The target is a Fido domain-containing protein from Mycoplasma, with this sequence: MKKFPFNEDFAEAVGILCMDANDDAAKIGETKEVYFQSPVGGALSLVNFWIEKWRFQRGANFTNLAADIIFDLSTKNKFTDGNKRTALLTLLYFLKMSGFWIKEPESADYWDKLIEDVVEEFNQTKDTEKIKEKLRSKILDNLIVVDQKYEDITDGMQTDPNSEVITAEYVKNNMRLWQQEIKENEAIMNSLKRLASK

The starting design is an 84-residue minibinder: LSEFIKRLVASGKAKKHILFLVRLLFFGRSKGKRVTSKELAKRFNEEFKEEGFNYTEKNAKQLIDYFKEEFPDEYEELKDVILN

Predicted complex (target, then binder):
Amino acid sequence: MKKFPFNEDFAEAVGILCMDANDDAAKIGETKEVYFQSPVGGALSLVNFWIEKWRFQRGANFTNLAADIIFDLSTKNKFTDGNKRTALLTLLYFLKMSGFWIKEPESADYWDKLIEDVVEEFNQTKDTEKIKEKLRSKILDNLIVVDQKYEDITDGMQTDPNSEVITAEYVKNNMRLWQQEIKENEAIMNSLKRLASK
Amino acid sequence: LSEFIKRLVASGKAKKHILFLVRLLFFGRSKGKRVTSKELAKRFNEEFKEEGFNYTEKNAKQLIDYFKEEFPDEYEELKDVILN
């Protein structure tokens, strides 16, 4: 039973994912407007808040952070535009970084609808913890393990096979590959385009 | 802004102090305890004394106010851990 890492290297690694995801979201939207209201340090501050939140929580695992990524990025408007696209892309890069991927979705719009439904339910109820719990369940139900060095996730929703392996350098070395793999995924790109078209 | 917070911001260390505040609040929550400004000042002095910041209870309250202003969503999540 393992926890994912809660150190400064991991925080920087996730910060890179967030920033690169927002840059990619801007390119999909084909807009010249500034998307960042927060500088690089602002994104790192958000990631460090998530890590401190889960540092002391018994049984914290990657799906807790994944739910925070989707929810906070899609609902808190940390960027001037592209927040929903950034939330989806950051989640997908987070899964790649963690040795997971998504199953074939039940419908072509599964992921973009999921994000839209999160935003709508938050606007109606403001029940953040209930929404995040549903989101964790939906993420878990739709994961596959791609890299065998990451543990079986069925045993308590935790993975930490080599927590010291996930670093900012690891992300920097692999980010271009992950970006290319997502660009070549027609279903994901269609989801991102639907989020951009509103 | 107070003179203390202005100095902290000008030093470039405000984010480090805010993150330590956030850590202490989540730690308090994990123990089912609330924290006072007096306890915060004590912990901040232990952590940051070599950086030239002497925390009083008043300064800890000022940091909490600054946290609320700069990170309102994060403050709302943690405000029930803060006693007084």
């Amino acid at each position: 039973m393992k926890k994912f890492p809660f150190n400064e290297d991991f925080a920087e690694a996730v910060g890179i994912l967030c920033m690169d995801a927002n840059d990619d979201a801007a390119k999909i939207g084909e807009t010249k407007e500034v998307y960042f209201q927060s500088p690089v340090g602002g994104a790192l501050s958000l990631v460090n808040f998530w890590i401190e939140k889960w540092r002391f929580q018994r049984g914290a695992n990657f799906t807790n952070l994944a739910a925070d990524i989707i929810f906070d990025l899609s609902t808190k408007n940390k960027f001037t535009d592209g927040n929903k696209r950034t939330a989806l892309l950051t989640l997908l890069y987070f899964l790649k970084m963690s040795g997971f991927w998504i199953k074939e979705p039940e419908s072509a719009d599964y992921w973009d609808k999921l994000i839209e439904d999160v935003v709508e339910e938050f606007n109606q109820t403001k029940d953040t913890e209930k929404i995040k719990e549903k989101l964790r369940s939906k993420i878990l139900d739709n994961l596959i393990v791609v890299d065998q060095k990451y543990e079986d996730i069925t045993d308590g929703m935790q993975t930490d096979p080599n927590s010291e392996v996930i670093t900012a350098e690891y992300v920097k070395n692999n980010m271009r590959l992950w970006q290319q793999e997502i660009k070549e995924n027609e279903a994901i790109m269609n989801s991102l385009k639907r989020l951009a078209s509103k | 802004l107070s003179e203390f917070i202005k100095r902290l911001v000008a030093s470039g260390k405000a984010k480090k102090h805010i993150l330590f505040l956030v850590r202490l609040l989540f730690f308090g929550r994990s123990k089912g305890k609330r924290v006072t400004s007096k306890e915060l000042a004590k912990r901040f002095n232990e952590e940051f004394k070599e950086e030239g910041f002497n925390y009083t209870e008043k300064n800890a309250k000022q940091l909490i106010d600054y946290f609320k202003e700069e990170f309102p969503d994060e403050y709302e999540e943690l405000k029930d851990v803060i006693l007084n």

The site centres on a target helix that presents Ser45, Asn48, Phe49, Glu52, Lys53, Arg55 and Phe56, flanked by one loop around Val40 and another carrying Lys76 and Lys78. The binder's second helix lies along this surface, with Val22 and Phe26 against the target's Phe49 and Glu52. Its fifth helix also meets Phe49 and offers acidic side chains to the target's lysines. All the structures and binding effects described here are computed estimates, and it would take experiments to confirm them.

## Round 1: F27Y

What happens when F27Y adds a hydroxyl to an aromatic ring in the binder's second helix? Predicted binding is greatly reduced. The binder's Phe27 rests against the target's Phe56, whereas the tyrosine variant cannot be placed reliably on the target. The hydroxyl may be hard to accommodate at the tip of a rigid ring, though there are no dependable new contacts to check that against. Phe27 stays.

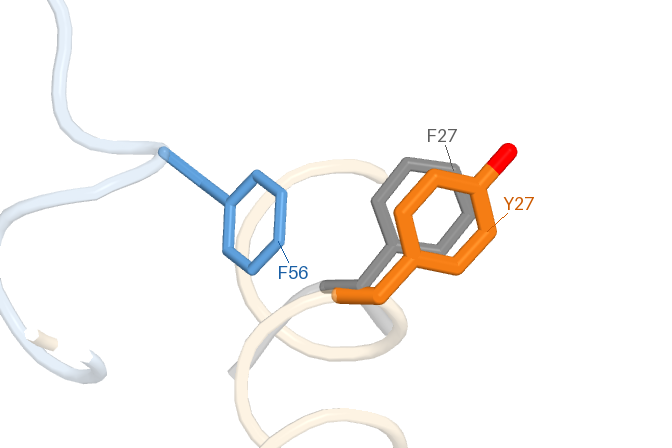
F27Y is overlaid on the earlier design's pose, with the old side chain in gray, the new one in orange and the target's Phe56 in blue. Here and below, any dashes link polar atoms that lie close in one sampled model; only those that persist from model to model count as bonds in the text.

## Round 2: S30I

How does the design respond to S30I, about a turn further along the same helix? This mutation also sharply reduces predicted binding. The binder's small Ser30 only grazes the target's Phe56, and with isoleucine the arrangement of the complex becomes uncertain. A nearby aromatic ring does not guarantee a home for a hydrophobic group, and there may be too little room for a branched one. The starting design remains the best so far.

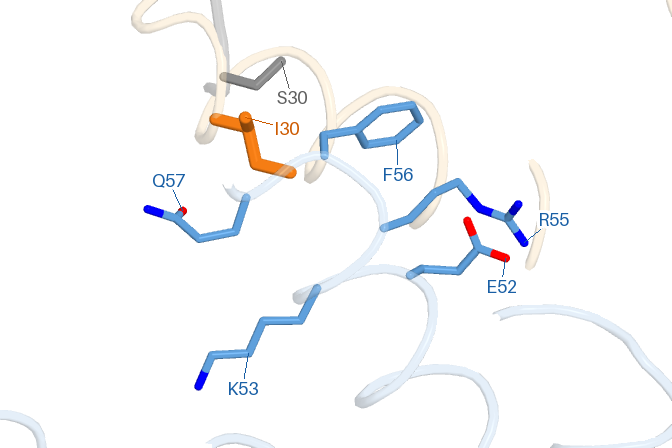
S30I is overlaid on the earlier pose near the target's Glu52, Lys53, Arg55 and Phe56.

## Round 3: R23Q and E77V

What follows when R23Q and E77V remove a charge each from the binder's second and fifth helices? The result is a large reduction in predicted binding, and both are dropped. The binder's Arg23 forms a salt bridge with the target's Glu52 and leans on Phe56, while the binder's Glu77 pairs with the target's Lys53 and touches Phe49. The variant has no well-defined binding position. Losing the charge pairs is a plausible cause, but this round cannot separate the two mutations.

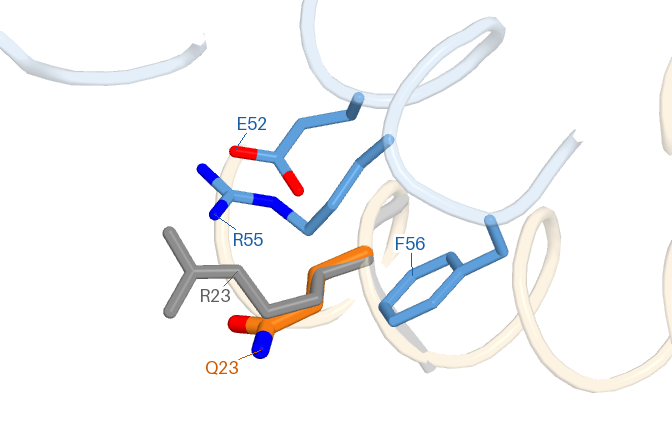
R23Q is superimposed on the earlier pose beside the target's Glu52, Arg55 and Phe56.

## Round 4: K15L and F71Q

K15L makes the binder's second helix more hydrophobic, and F71Q makes the loop before its fifth helix more polar. What is the net effect? Predicted binding is greatly improved.

The binder's Lys15 only brushes the target's Ser45, but Leu15 sits against both Ser45 and Val40. In the binder's loop, Phe71's contact with Ser45 gives way to a hydrogen bond from Gln71 to the backbone of Val40. The binder's Glu74 also gains a salt bridge with the target's Lys76. Engaging the flanking loops probably helps, though neither mutation can be credited alone. Both enter the best design so far.

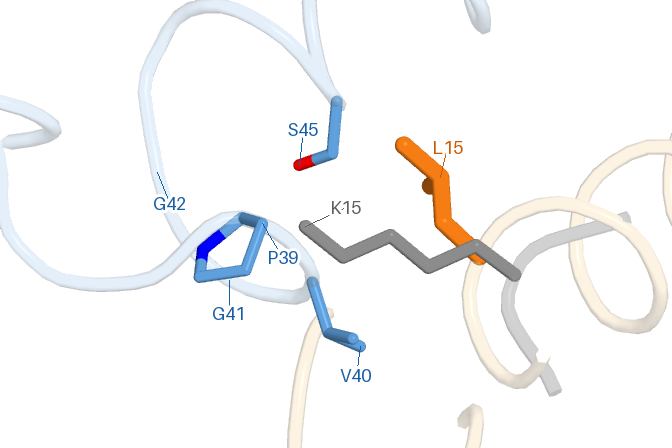
K15L is shown with the target's Pro39, Val40, Gly41, Gly42 and Ser45.

## Round 5: E74P

What does E74P do in the binder's fifth helix? It reduces predicted binding by a wide margin. The binder's Glu74 lies against the target's Phe49 and forms salt bridges with Lys76 and Lys78, and the proline variant yields no trustworthy complex. Proline removes the charge and can also disturb a helix, so either effect could be responsible. Glu74 is kept.

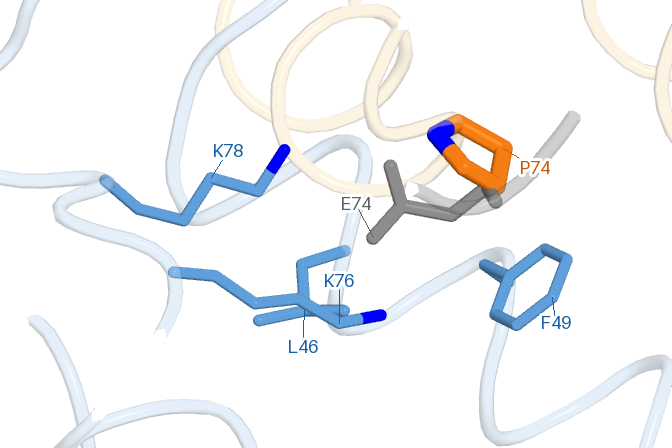
E74P is overlaid on the earlier pose among the target's Leu46, Phe49, Lys76 and Lys78.

## Round 6: E74W and L78T

How does the same helix fare with E74W and L78T together? Again predicted binding is much reduced, and neither mutation is retained. The binder's Glu74 and Leu78 both contact the target's Phe49, and where their replacements would sit is unclear. Tryptophan cannot form salt bridges with the target's lysines, and threonine offers less hydrophobic surface than leucine. Both losses may contribute.

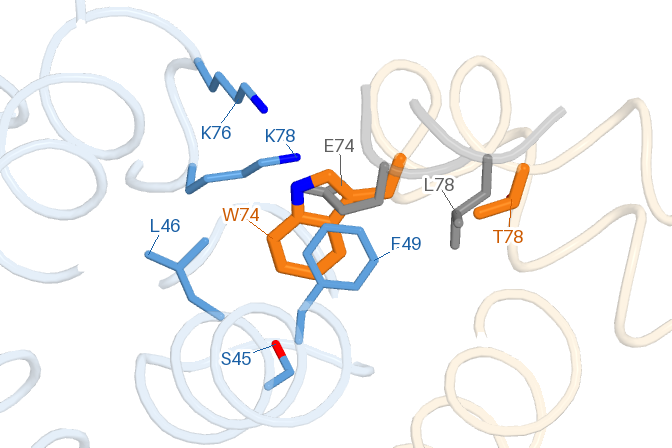
E74W and L78T appear with the target's Ser45, Leu46, Phe49, Lys76 and Lys78.

## Round 7: L1G and Q71M

What comes of trimming the binder's first residue with L1G while changing its loop with Q71M? Predicted binding is improved. Position 1 makes no lasting contact with the target as either leucine or glycine. The binder's Met71 gives up glutamine's hydrogen bond and instead nestles against the target's Val40 and Ser45, while the binder's Glu74 adds close contact with the target's Lys76. A flexible, nonpolar side chain seems to suit the surface around Val40. This variant becomes the best design so far.

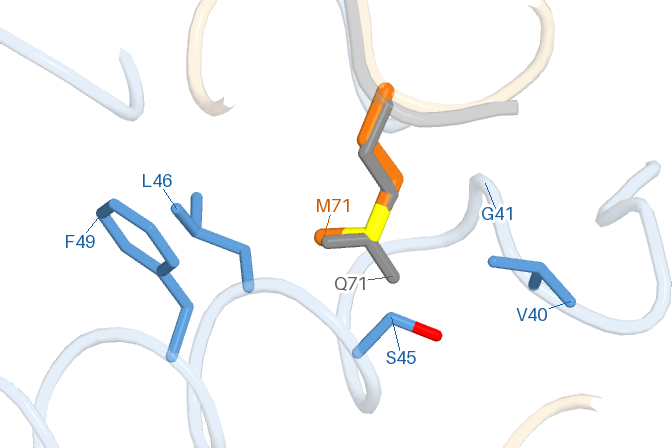
Q71M is shown near the target's Val40, Gly41, Ser45, Leu46 and Phe49.

## Round 8: M71Q

What if M71Q restores the glutamine while the binder keeps Gly1? The reversal reduces predicted binding. The hydrogen bond to the backbone of the target's Val40 returns, but methionine's packing is lost, as is a contact between the binder's Tyr66 and Val40.

Because only position 71 changes, this round supports methionine as the source of the previous gain. An exposed hydrogen bond must compete with water, which may be why packing is worth more here. Met71 stays.

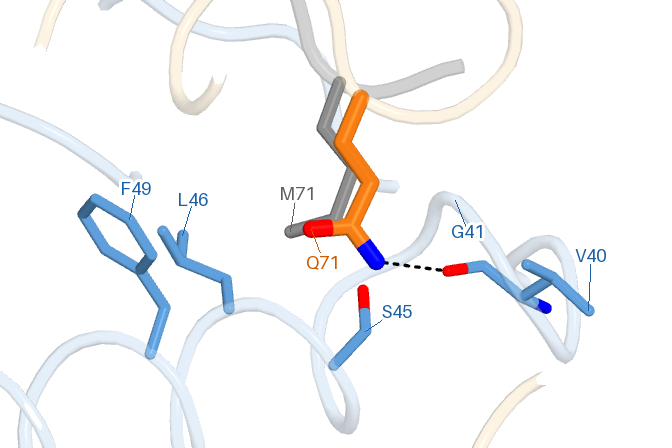
M71Q appears alongside the target's Val40, Gly41, Ser45, Leu46 and Phe49.

## Round 9: L19T

How does L19T, which puts a smaller, polar residue in the binder's second helix, affect the design? It improves predicted binding and is carried forward. The binder's Leu19 simply rests on the target's Asn48. Thr19 keeps that contact, adds a hydrogen bond to Asn48 and also touches the target's Glu52. This patch is polar, so a hydroxyl is probably a better match, and here the hydrogen bond comes without giving up packing.

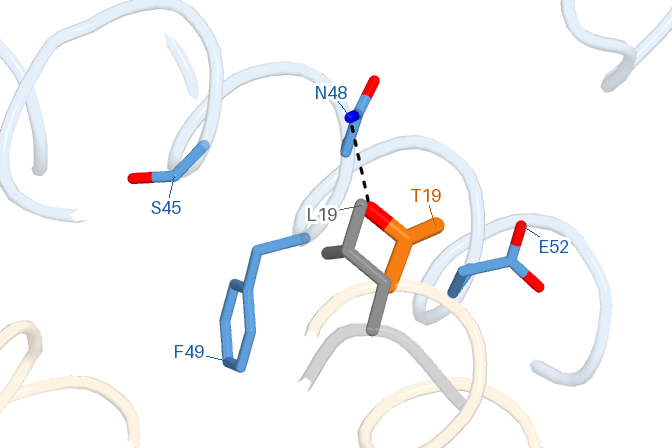
L19T is shown with the target's Ser45, Asn48, Phe49 and Glu52.

## Round 10: R23Y and E77Y

What happens when R23Y and E77Y replace two charged binder residues with aromatic ones? Predicted binding is heavily reduced, so the best design so far stands. The salt bridges from the binder's Arg23 and Glu77 to the target's Glu52 and Lys53 are no longer possible, and no reliable binding arrangement emerges. As in round 3, the paired mutations leave open which position matters more.

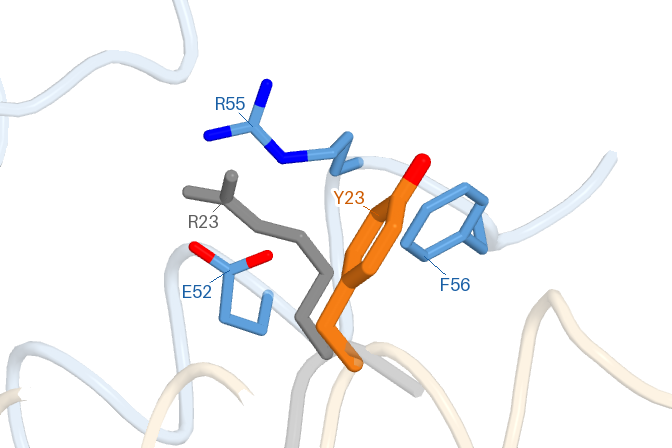
R23Y is superimposed on the earlier pose next to the target's Glu52, Arg55 and Phe56.

## Round 11: G28L

What is the effect of adding a side chain to the binder's second helix with G28L? Predicted binding is essentially unchanged. Neither Gly28 nor Leu28 keeps in contact with the target. Elsewhere, the binder's Arg23 gains a salt bridge with the target's Glu8, and the binder's Glu70 gains a hydrogen bond to the backbone of the target's Gly41. The binder's Glu74 picks up the target's Leu46 but loses its packing against Lys76 and its salt bridge with Lys78. These shifts bring no clear net benefit, and Gly28 remains.

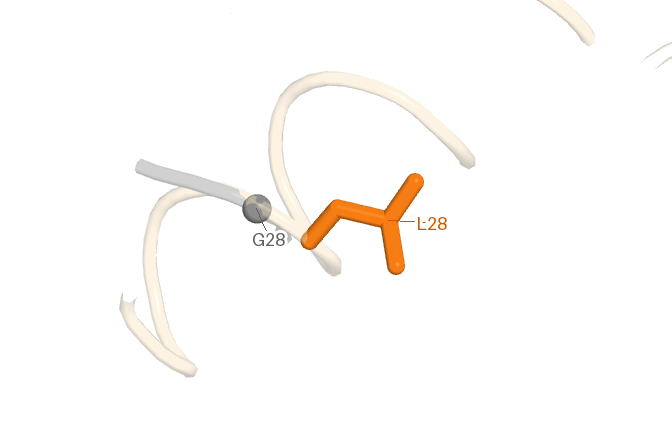
G28L is shown with no target residue near enough to be drawn.

## Round 12: Y66R

How does the binder's fourth helix take to the positive charge of Y66R? Predicted binding stays about the same. Both Tyr66 and Arg66 lie against the target's Val40, suggesting that this contact does not require a ring. The binder's Arg23 again pairs with the target's Glu8, while the binder's Glu74 touches the target's Leu46 and approaches its similarly charged Asp72. The mutation is not adopted.

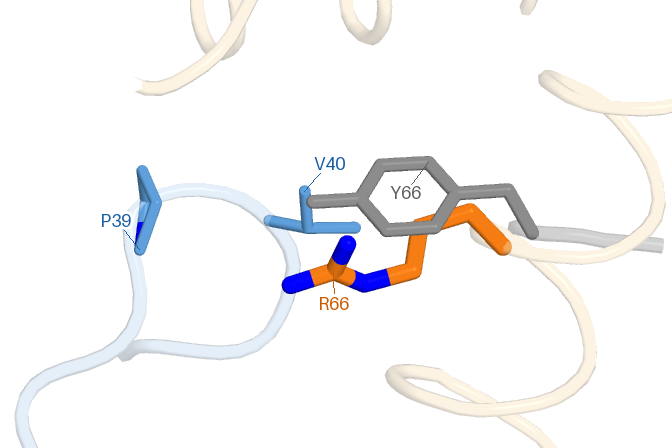
Y66R appears beside the target's Pro39 and Val40.

## Round 13: R23E and S30P

What results from reversing a charge with R23E and adding a proline to the same binder helix with S30P? Together they strongly reduce predicted binding, and both are set aside. The binder's Arg23 pairs with the target's Glu52 while lying near the positive Arg55. Glu23 inverts this, pairing with Arg55 but pressing against the negative Glu52, and it still touches Phe56.

The binder's Pro30, like serine, only skims the target's Phe56. Repulsion from Glu52, strain in the helix from proline, or both could explain the loss.

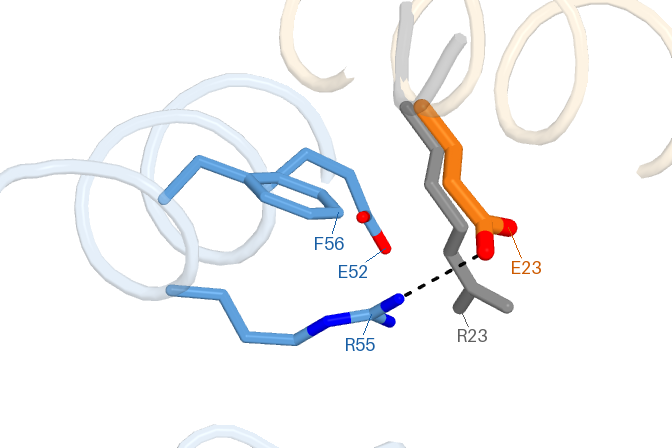
R23E is shown with the target's Glu52, Arg55 and Phe56.

## Round 14: F27Q and E70Q

What do two glutamines, F27Q and E70Q, do in the binder's second and fourth helices? They leave predicted binding roughly unchanged, and neither is kept. Gln27 contacts the target's Phe56 as Phe27 does. Gln70 preserves Glu70's hydrogen bond to the target's Ser38 and its contact with Val40. Unless the two effects cancel, neither the ring nor the charge is essential in this design. The result for tyrosine in round 1 may therefore reflect shape more than polarity, although the rest of the binder has changed since.

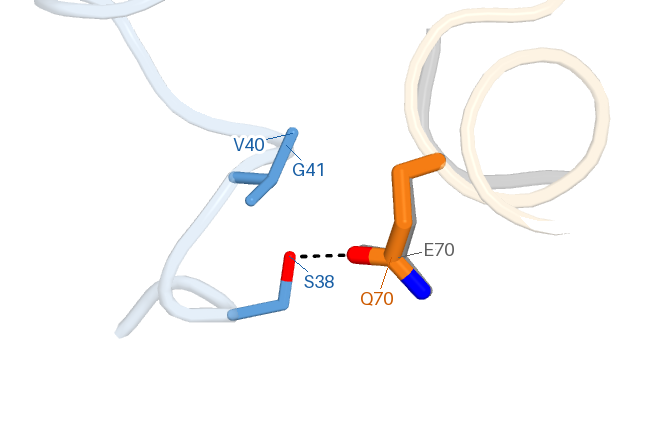
E70Q appears with the target's Ser38, Val40 and Gly41.

## Round 15: R23Y

How does R23Y behave when the binder retains Glu77? Predicted binding holds about level, and Arg23 stays. The binder's Tyr23 still lies against the target's Glu52 and Phe56, shedding both the salt bridge to Glu52 and the like-charge encounter with Arg55. The binder's Glu74 also meets the target's Leu46 and comes near its negative Asp72. Since tyrosine alone is tolerated, the loss in round 10 likely comes from E77Y or from the combination.

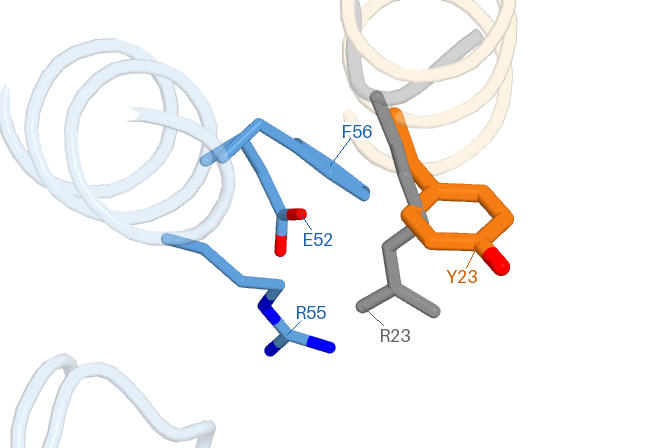
R23Y is shown beside the target's Glu52, Arg55 and Phe56.

## Round 16: M71V and E74I

What happens when M71V and E74I place branched hydrophobic residues in the binder's loop and fifth helix? Predicted binding is severely reduced, and neither is carried forward. The binder's Met71 covers the target's Val40 and Ser45, and its Glu74 engages the target's Phe49, Lys76 and Lys78. The variant's placement is too uncertain to assign contacts. Valine may lack methionine's reach, and isoleucine cannot pair with the lysines, but their separate costs are unknown.

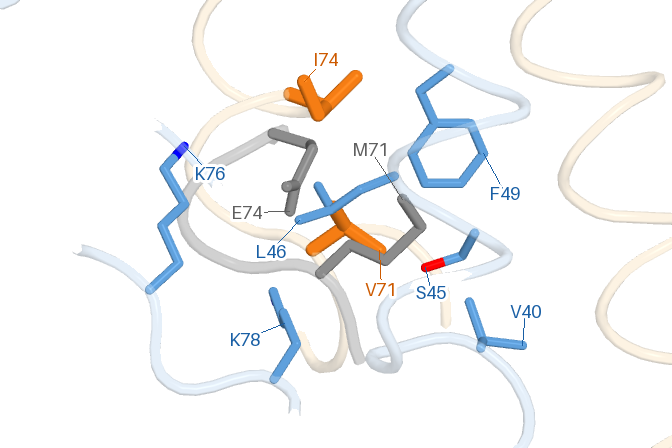
M71V and E74I are shown with the target's Val40, Ser45, Phe49, Lys76 and Lys78.

## What this target wants from a binder

The best design overall comes from round 9. It differs from the start by L1G, K15L, L19T and F71M, and its predicted binding is greatly improved, with a confidently modelled interface.

Its sequence is: GSEFIKRLVASGKALKHITFLVRLLFFGRSKGKRVTSKELAKRFNEEFKEEGFNYTEKNAKQLIDYFKEEMPDEYEELKDVILN

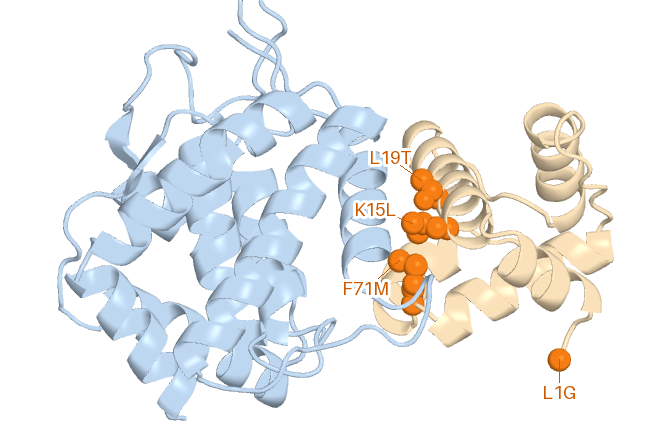
The whole final complex shows the target in pale blue and the binder in pale orange, with side chains that differ from the start as orange spheres.

The predictions favor a hydrophobic centre over the target's Phe49 and Phe56, supplied by the binder's Val22, Phe26, Phe27 and Leu78, although the first two are never varied. Beside it, they favor a small hydrogen-bonding residue at binder position 19, facing the target's Asn48. Around the target's Val40 and Ser45, they prefer methionine to glutamine at binder position 71, with support from the binder's Leu15, Ile18, Tyr66 and Glu70.

They also favor acidic residues at binder positions 74 and 77, opposite the target's Lys76, Lys78 and Lys53. Every variant that replaces either glutamate has much weaker predicted binding, though each also involves a proline or a second mutation. There is more latitude for tyrosine at binder position 23, leucine at 28, arginine at 66, and glutamines at 27 and 70 together. The changes the predictions argue against are tyrosine at 27, isoleucine at 30 and, with less certainty about the cause, a negative charge at 23 or proline in the helices that meet the target.